Mutating a minibinder against a BolA/IbaG family protein

The target was a BolA/IbaG family iron-sulfur metabolism protein from Gammaproteobacteria.

Target sequence: MKTQEIKSVIETSLSTDFVAVESADEVHFYVTVVSTVFEGVPMIKQHKMIKSLFSEAIENESIHAMSLKTYTPEKWRDLSS

Starting binder: SEEYMVLMEFFGLMQSPDKEEARSMARELYEGGKEAAKSDDEDDRKLGEYYIRAYEEFKKLRPELLD

Computed backbone of the complex, before any changes:
Amino acid sequence: MKTQEIKSVIETSLSTDFVAVESADEVHFYVTVVSTVFEGVPMIKQHKMIKSLFSEAIENESIHAMSLKTYTPEKWRDLSS
Amino acid sequence: SEEYMVLMEFFGLMQSPDKEEARSMARELYEGGKEAAKSDDEDDRKLGEYYIRAYEEFKKLRPELLD
């Protein structure tokens, strides 16, 4: 898959404040997602929410690896300040 | 495999330039993994075990990142 495709899927599937997707090889993707849907959600489930959007791509190896950073908007702002 | 994906997730996290954040996130995933391993749902138990094993494997390989 391409970084823009991954970004678009996330943005259309979840209510997001910010999505960034980077990859040098289009095989291993580095994904940052900021969303209010993560409030009160354990990080393992936050990551599962994102990975579940790509179940077929992971199964057919269009995505080999996905490293995730997930934040609430409040935590994201704290890091930016 | 799902376990491979979890392992690669940890490797990517540990490449973060913010080592304190990486350690904090890795611990959150480990603690969440231990909770998932107690689930009545078999898929949740398997996922939790993958996170536990990935954390412990990384602790053996790169203990300085997880102290």

All structures and binding effects described here were predicted by computation, and none was measured.

1. The first trial combined M5L, E9R, E28L and L29A. In the binder's first helix, Met5 lay against target Ile58 and Ala65, while Glu9 hydrogen-bonded to His47 and paired with Lys51. In its second, Glu28 met target Met43 and Lys75, and Leu29 touched Met43, Ile44 and His47. Here the mutations sharply lowered predicted binding, and no reliable complex emerged. An arginine facing Lys51 may have been repelled, though any of the four could have contributed.

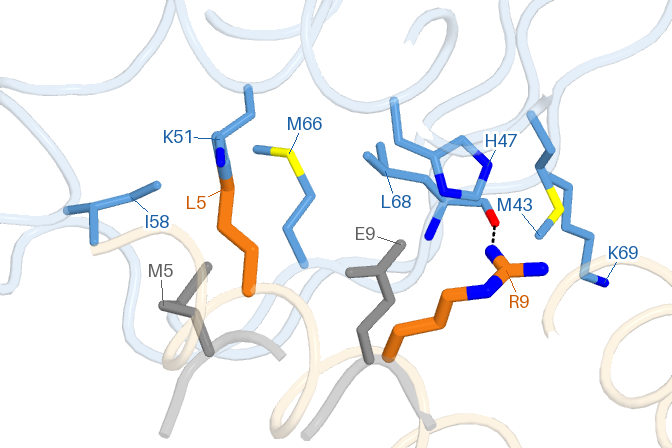
E9R and M5L near target His47, Lys51 and Ile58, with old side chains gray, new ones orange and target residues blue. In every panel, a dashed line is a polar contact in that particular model; a bond that most other predictions lack is treated as absent in the text.

2. Next came V6L, S16D, E28K and G33D. Binder Val6 and Gly33 grazed target Lys51 and Ile44 respectively, loop residue Ser16 hydrogen-bonded to Lys69, and Glu28 paired with Lys75. If I had to sum up the prediction, it would be much worse. The binder could not be placed with confidence. Possibly the charge reversal at 28, or an acid beside greasy Ile44, was responsible.

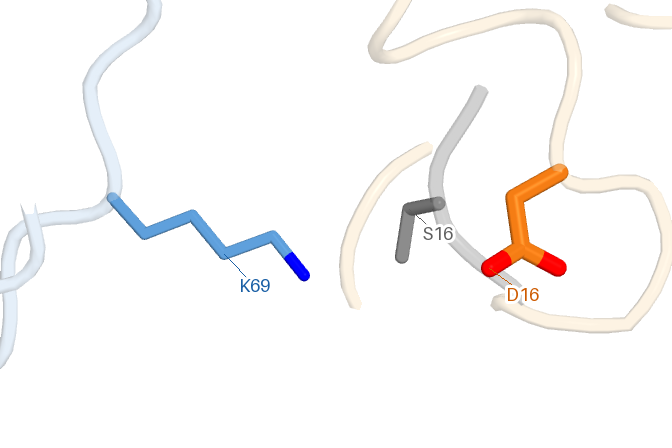
S16D beside target Lys69, with the variant laid onto the earlier pose.

3. This trial made M5E, G12A, Q15A and G32Q. Binder Met5 rested on target Ile58 and Ala65, Gly12 skimmed Tyr30 and Ser67, Gln15 had no steady partner, and Gly32 just reached Ile44. Once these were introduced, the predicted interaction strengthened, and the variant became the current lead. Glu5 hydrogen-bonded to target Ser55 and still touched Ile58. Ala12 nestled against the Ala65–Ser67 strand with a backbone hydrogen bond to Tyr30, Ala15 met His28, and Gln32 covered Met43 and Ile44, bonding to the Met43 backbone. Replacing the glycines probably filled gaps and steadied the helices, but the credit belonged to the set.

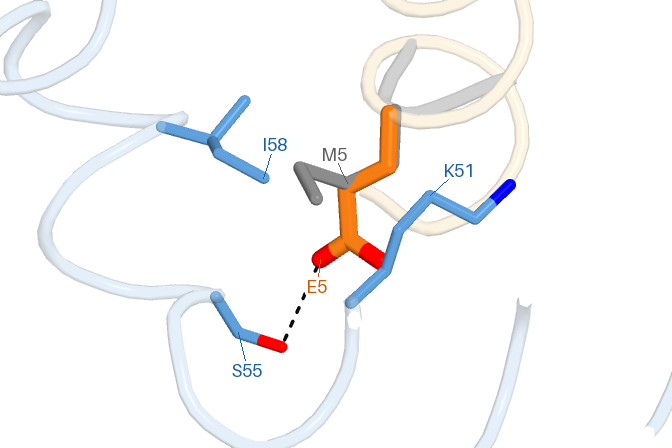
M5E near target Lys51, Ser55 and Ile58, with the old binder laid onto the new pose.

4. E2K, V6A, E9K and L47A followed. Binder Glu2 and Glu9 formed salt bridges with target Lys48 and Lys51, Val6 brushed Lys51, and third-helix Leu47 lay against Ile44, Lys45 and Lys48. When tested computationally, the variant came out far behind the current lead, with no dependable binding mode. Putting lysines opposite a lysine-rich target helix was the likeliest cause.

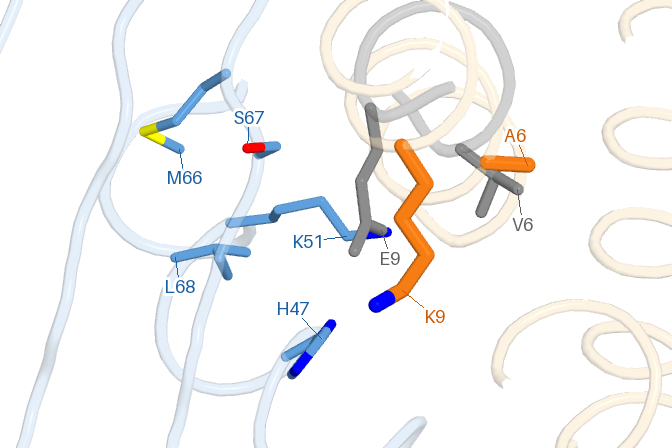
E9K and V6A near target His47 and Lys51, with the variant laid onto the earlier pose.

5. The mutations were M8Y, E21D, E28Y and L47Y. Binder Met8 touched target Ile58 and His64, Glu21 paired with Lys69, Glu28 leaned on Met43, and Leu47 met Ile44, Lys45 and Lys48. Here predicted binding fell steeply. The binder shifted: Tyr28 moved to target Lys69, Thr70 and Tyr71, Asp21 traded the salt bridge for contact with Tyr30, Tyr47 kept only Ile44, and Tyr8 found no steady partner. The rings may have been too bulky for the original arrangement.

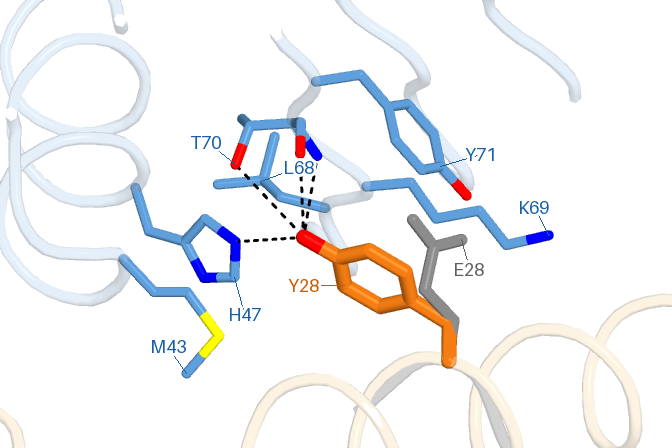
E28Y among target Met43, Lys69, Thr70 and Tyr71, with the old binder laid onto the new pose.

6. L47V alone shortened the binder leucine lying against target Ile44, Lys45 and Lys48. In a word, the prediction was neutral, and the current lead stayed. Val47 only grazed Ile44, while contacts elsewhere were gained and lost. The leucine's extra reach apparently mattered little.

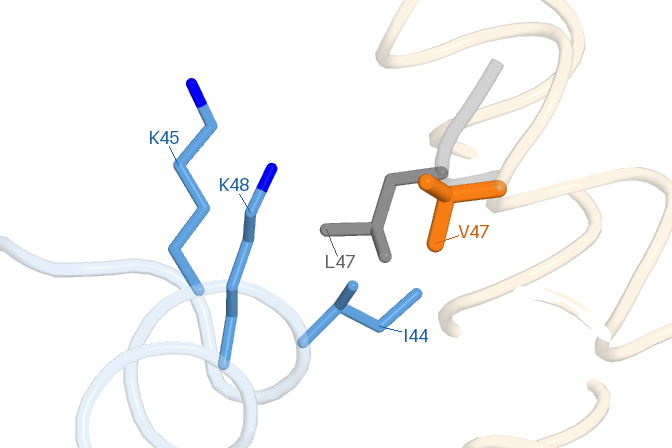
L47V beside target Ile44, Lys45 and Lys48.

7. Y4R replaced a tyrosine near the binder's N-terminus that rested on target Ile58. With Y4R in place, the modelled interaction grew stronger, making this the current lead. Arg4 formed a salt bridge with Glu61 in a target loop, and binder Met8 gained a backbone hydrogen bond with Met66. A long, positive side chain plausibly suited this acidic corner of an otherwise rather basic surface.

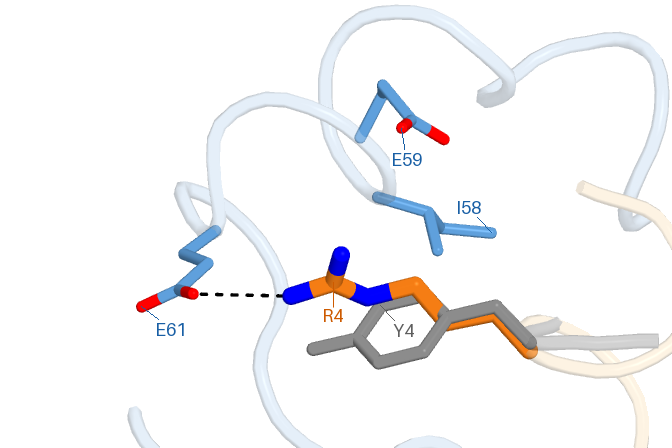
Y4R near target Ile58, Glu59 and Glu61.

8. This trial joined M8I, S16A, E21D and G33L. Binder Met8 touched target Ile58 and bonded to the Met66 backbone, Glu21 paired with Lys69, and Ser16 and Gly33 lightly brushed Tyr30 and Ile44. The variant was predicted to trail the current lead badly, and its docking was uncertain. A branched residue so close to the target's strand, or an acid too short for Lys69, might explain that.

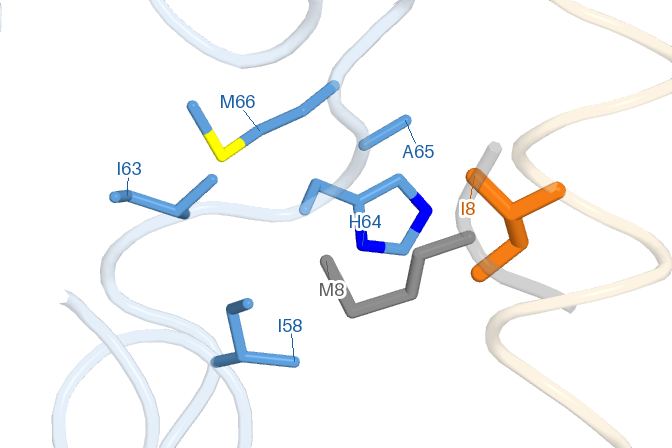
M8I near target Ile58, His64, Ala65 and Met66.

9. Then came M8E, S16T, M25Q and Q32E. Binder Met8 met target Ile58 and Met66, Ser16 skimmed Tyr30, Met25 lay along Lys69, and Gln32 covered Met43 and Ile44. Here the mutations greatly reduced computed binding. Glu8 lost the Met66 hydrogen bond, and binder Glu5 lost its bond to Ser55. Yet Thr16 settled on target Tyr30, Gln25 bonded to the Leu68 backbone, and Glu32 to the backbone of Met43 and Ile44. The cost of putting acids against largely nonpolar patches may have outweighed those gains.

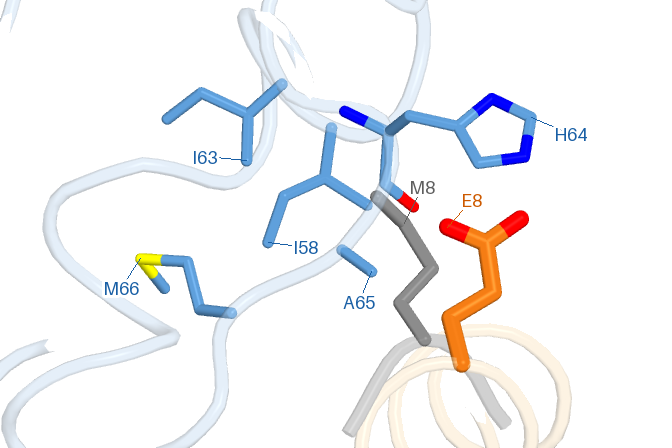
M8E near target Ile58, His64, Ala65 and Met66.

10. R4Q, L13A, E21R and E28Q went in together. Binder Arg4 and Glu21 formed salt bridges with target Glu61 and Lys69, Leu13 touched Ser67, and Glu28 touched Met43. My summary of the prediction would be far worse. The binder adopted a different pose, with Arg21 pairing with target Glu59 and Glu61, Gln28 just reaching His64, and Gln4 and Ala13 lacking steady partners. The two original salt bridges had probably helped set its orientation.

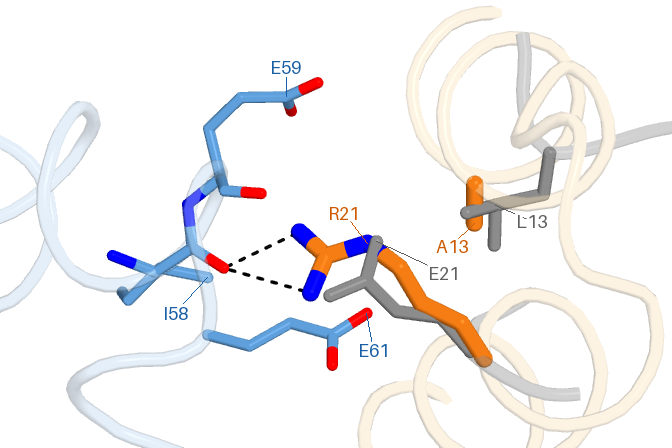
E21R and L13A with target Ile58, Glu59 and Glu61, the old binder laid onto the new pose.

11. The next set was E2Y, E9V, P17F and G33V. Binder Glu2 paired with target Lys48, Glu9 engaged His47 and Lys51, and Pro17 and Gly33 grazed Tyr30 and Ile44. Once these were made, the predicted interaction weakened drastically, leaving no credible complex. The same two acids were removed as in trial 4, this time without adding positive charge, which suggested that losing them could be costly in itself.

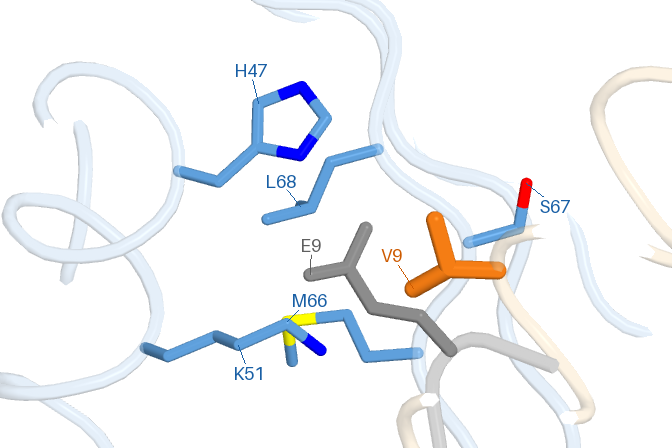
E9V near target His47, Lys51 and the Met66–Leu68 strand.

12. This trial made A12G, L13Q, E21L and Y51M. Binder Ala12 fitted against target Tyr30 and Ala65–Ser67, Leu13 touched Ser67, Glu21 paired with Lys69, and Tyr51 lay on Ile44 while hydrogen-bonding to Lys51. In the calculation, the variant finished well behind the current lead, with no trustworthy placement. Leucine and methionine could not replace those polar links, and glycine presumably loosened the fit against the sheet.

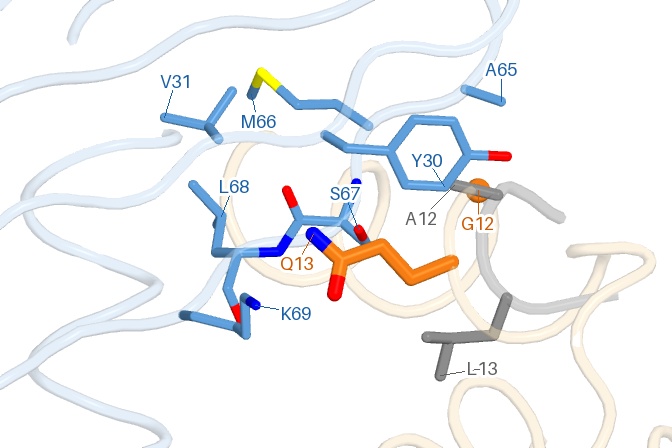
A12G and L13Q near target Tyr30 and Ala65–Lys69, with the variant laid onto the earlier pose.

13. M8Q, E9I, A12V and L29F came next. Binder Met8 met target Ile58 and Met66, Glu9 held His47 and Lys51, Ala12 sat against Tyr30 and Ala65–Ser67, and Leu29 skimmed Met43, Ile44 and His47. Here predicted binding dropped a long way. The binder slid, with Gln8 bonding to target Met66 and Ser67 and Phe29 touching Met43. Ile9 had no steady partner, and Val12 left Tyr30 for Ser67 and Lys69. Valine may have been too large for the alanine's niche, compounding the loss of Glu9.

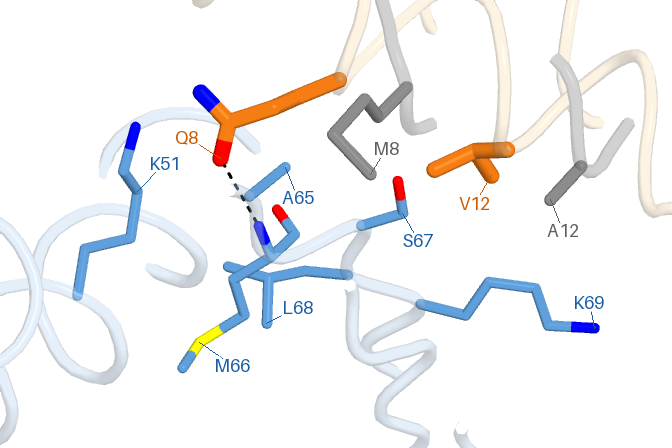
M8Q and A12V near target Lys51 and Ala65–Lys69, with the old binder laid onto the new pose.

14. M8A alone trimmed the binder methionine that touched target Ile58 and shared a backbone hydrogen bond with Met66. The one-word prediction was neutral, so the current lead was kept. Ala8 gave up Ile58 but retained the hydrogen bond, suggesting that the long side chain was dispensable.

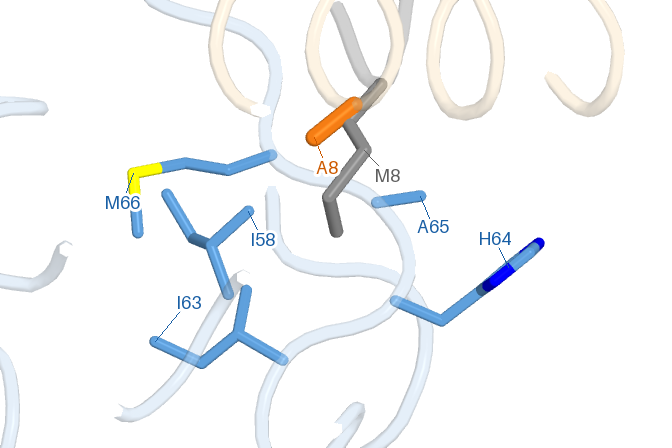
M8A near target Ile58, His64, Ala65 and Met66.

15. This trial combined E5D, M8F, A15I and E28L. Binder Glu5 touched target Lys51 and Ile58 and bonded to Ser55, Met8 met Ile58 and Met66, Ala15 met His28, and Glu28 met Met43. With these introduced, the modelled interaction weakened. Asp5 reached only Lys51, Phe8 lay on Ala65 and Met66 without the hydrogen bond, Ile15 merely brushed Tyr30, and Leu28 stayed on Met43. Binder Ala12 also lost its bond to Tyr30, so the added bulk perhaps propped the first helix off the sheet.

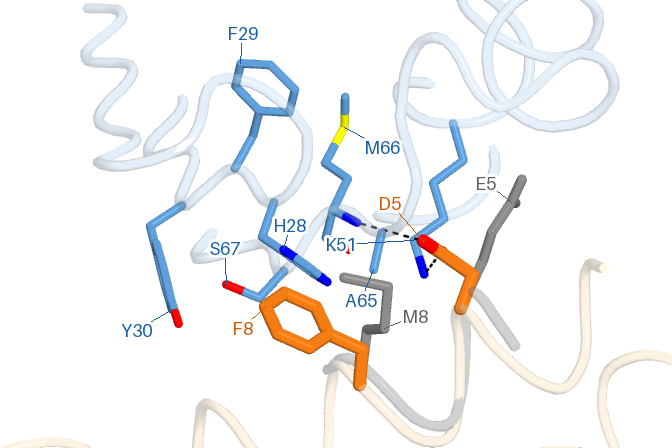
M8F and E5D near target Tyr30, Lys51 and Ala65–Ser67, with the old binder laid onto the new pose.

16. E28A cut back the binder glutamate resting on target Met43. Tested alone, it was predicted to fall behind the current lead. Ala28 scarcely reached Met43, and although binder Gln32 gained hydrogen bonds, those from Met8 to target Met66 and Ala12 to Tyr30 disappeared. A longer side chain here probably helped seat the whole binder.

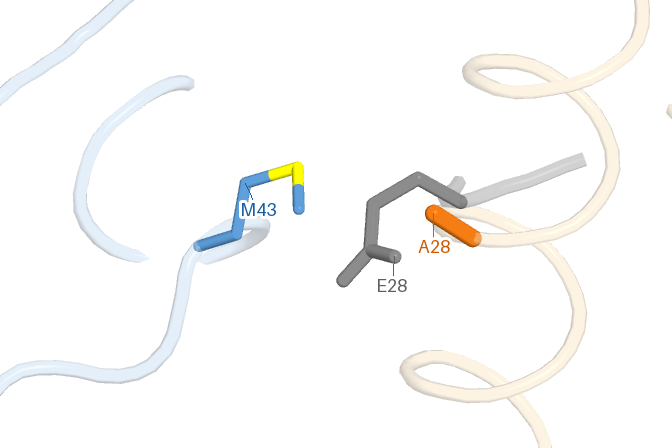
E28A beside target Met43.

17. The mutations were E9Y, A12S, L29W and Q32K. Binder Glu9 engaged target His47 and Lys51, Ala12 fitted against the sheet, and Leu29 lightly and Gln32 more fully touched Met43 and Ile44. Here computed binding fell heavily, and no convincing complex formed. Losing Glu9 was again a suspect, as was crowding by the two rings.

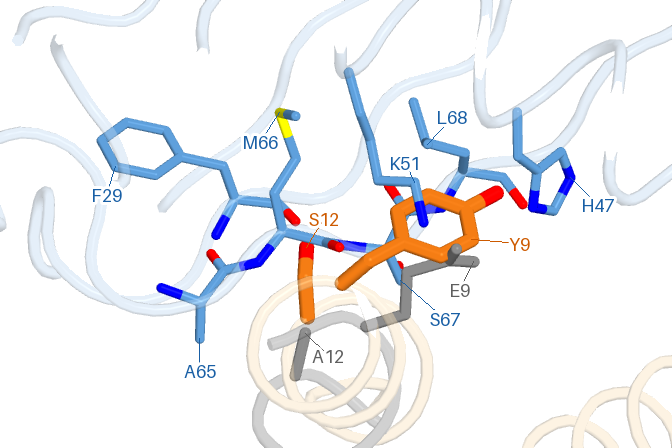
E9Y and A12S near target His47, Lys51 and Ala65–Leu68, with the variant laid onto the earlier pose.

18. D44E lengthened the acid in the binder's third helix that paired with target Lys45. I would call the prediction neutral, and the current lead stood. Glu44 kept the salt bridge and lay more closely along Lys45. A flexible lysine could presumably accommodate either length.

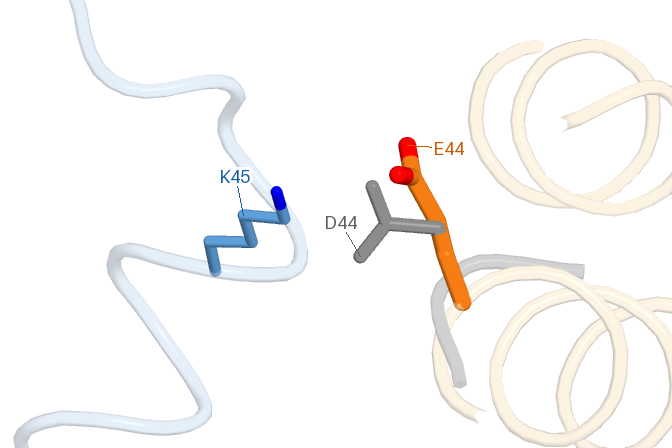
D44E beside target Lys45.

19. This trial brought together M8A, M25Q, E28Q and L61R. Binder Met8 met target Ile58 and Met66, Met25 lay along Lys69, Glu28 rested on Met43, and Leu61 had no steady target contact. Once these were in, the predicted interaction strengthened, and the variant became the current lead. Ala8 kept the Met66 hydrogen bond, Gln25 bonded to the Leu68 backbone, Gln28 stayed on Met43, and Arg61 remained without a partner. Binder Arg4 also gained a bond to the backbone of target His64. Since M8A alone had been neutral, the gain probably involved the other mutations, though none was isolated. Both glutamines had appeared in poor variants earlier, so a failed combination did not condemn each member.

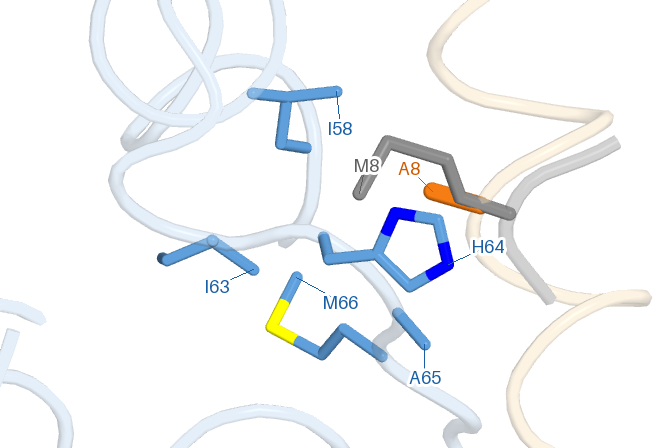
M8A beside target Ile58 and Ile63–Met66.

The design from trial 19 was the best overall, with a confidently modelled interface and far better predicted binding than the start. It carried Y4R, M5E, M8A, G12A, Q15A, M25Q, E28Q, G32Q and L61R.

Final binder: SEEREVLAEFFALMASPDKEEARSQARQLYEQGKEAAKSDDEDDRKLGEYYIRAYEEFKKRRPELLD

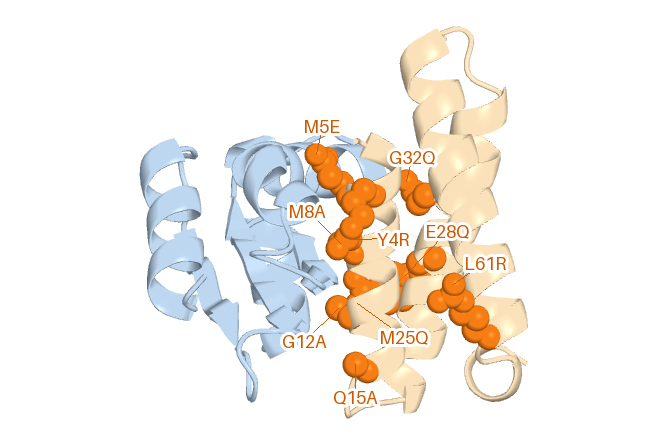
The final complex, with the target pale blue, the binder pale orange and side chains that differ from the start shown as orange spheres.

The predictions favored a binder that matched this target's charges: acids at binder positions 2, 9, 21 and 44 facing target Lys48, Lys51, Lys69 and Lys45, and Arg4 facing Glu61. Glu5 supplied the reach to bond with target Ser55. Against the target's sheet, they favored alanine at binder positions 12 and 15, with alanine or methionine at 8, allowing backbone hydrogen bonds to Tyr30 and Met66. Around target Met43 and Ile44, they favored side chains long enough to make contact, namely binder Gln28, Leu29, Gln32 and Tyr51, with Gln25 bonding to the nearby Leu68 backbone. Binder position 47 tolerated valine, and 44 took either acid.

The predictions argued against shortening binder residue 28 to alanine. They also disfavored replacing Glu9 or Glu21, putting aromatic or branched residues at 8, enlarging Ala12 and substituting Gly33, although those warnings came only from combined mutations and are less certain.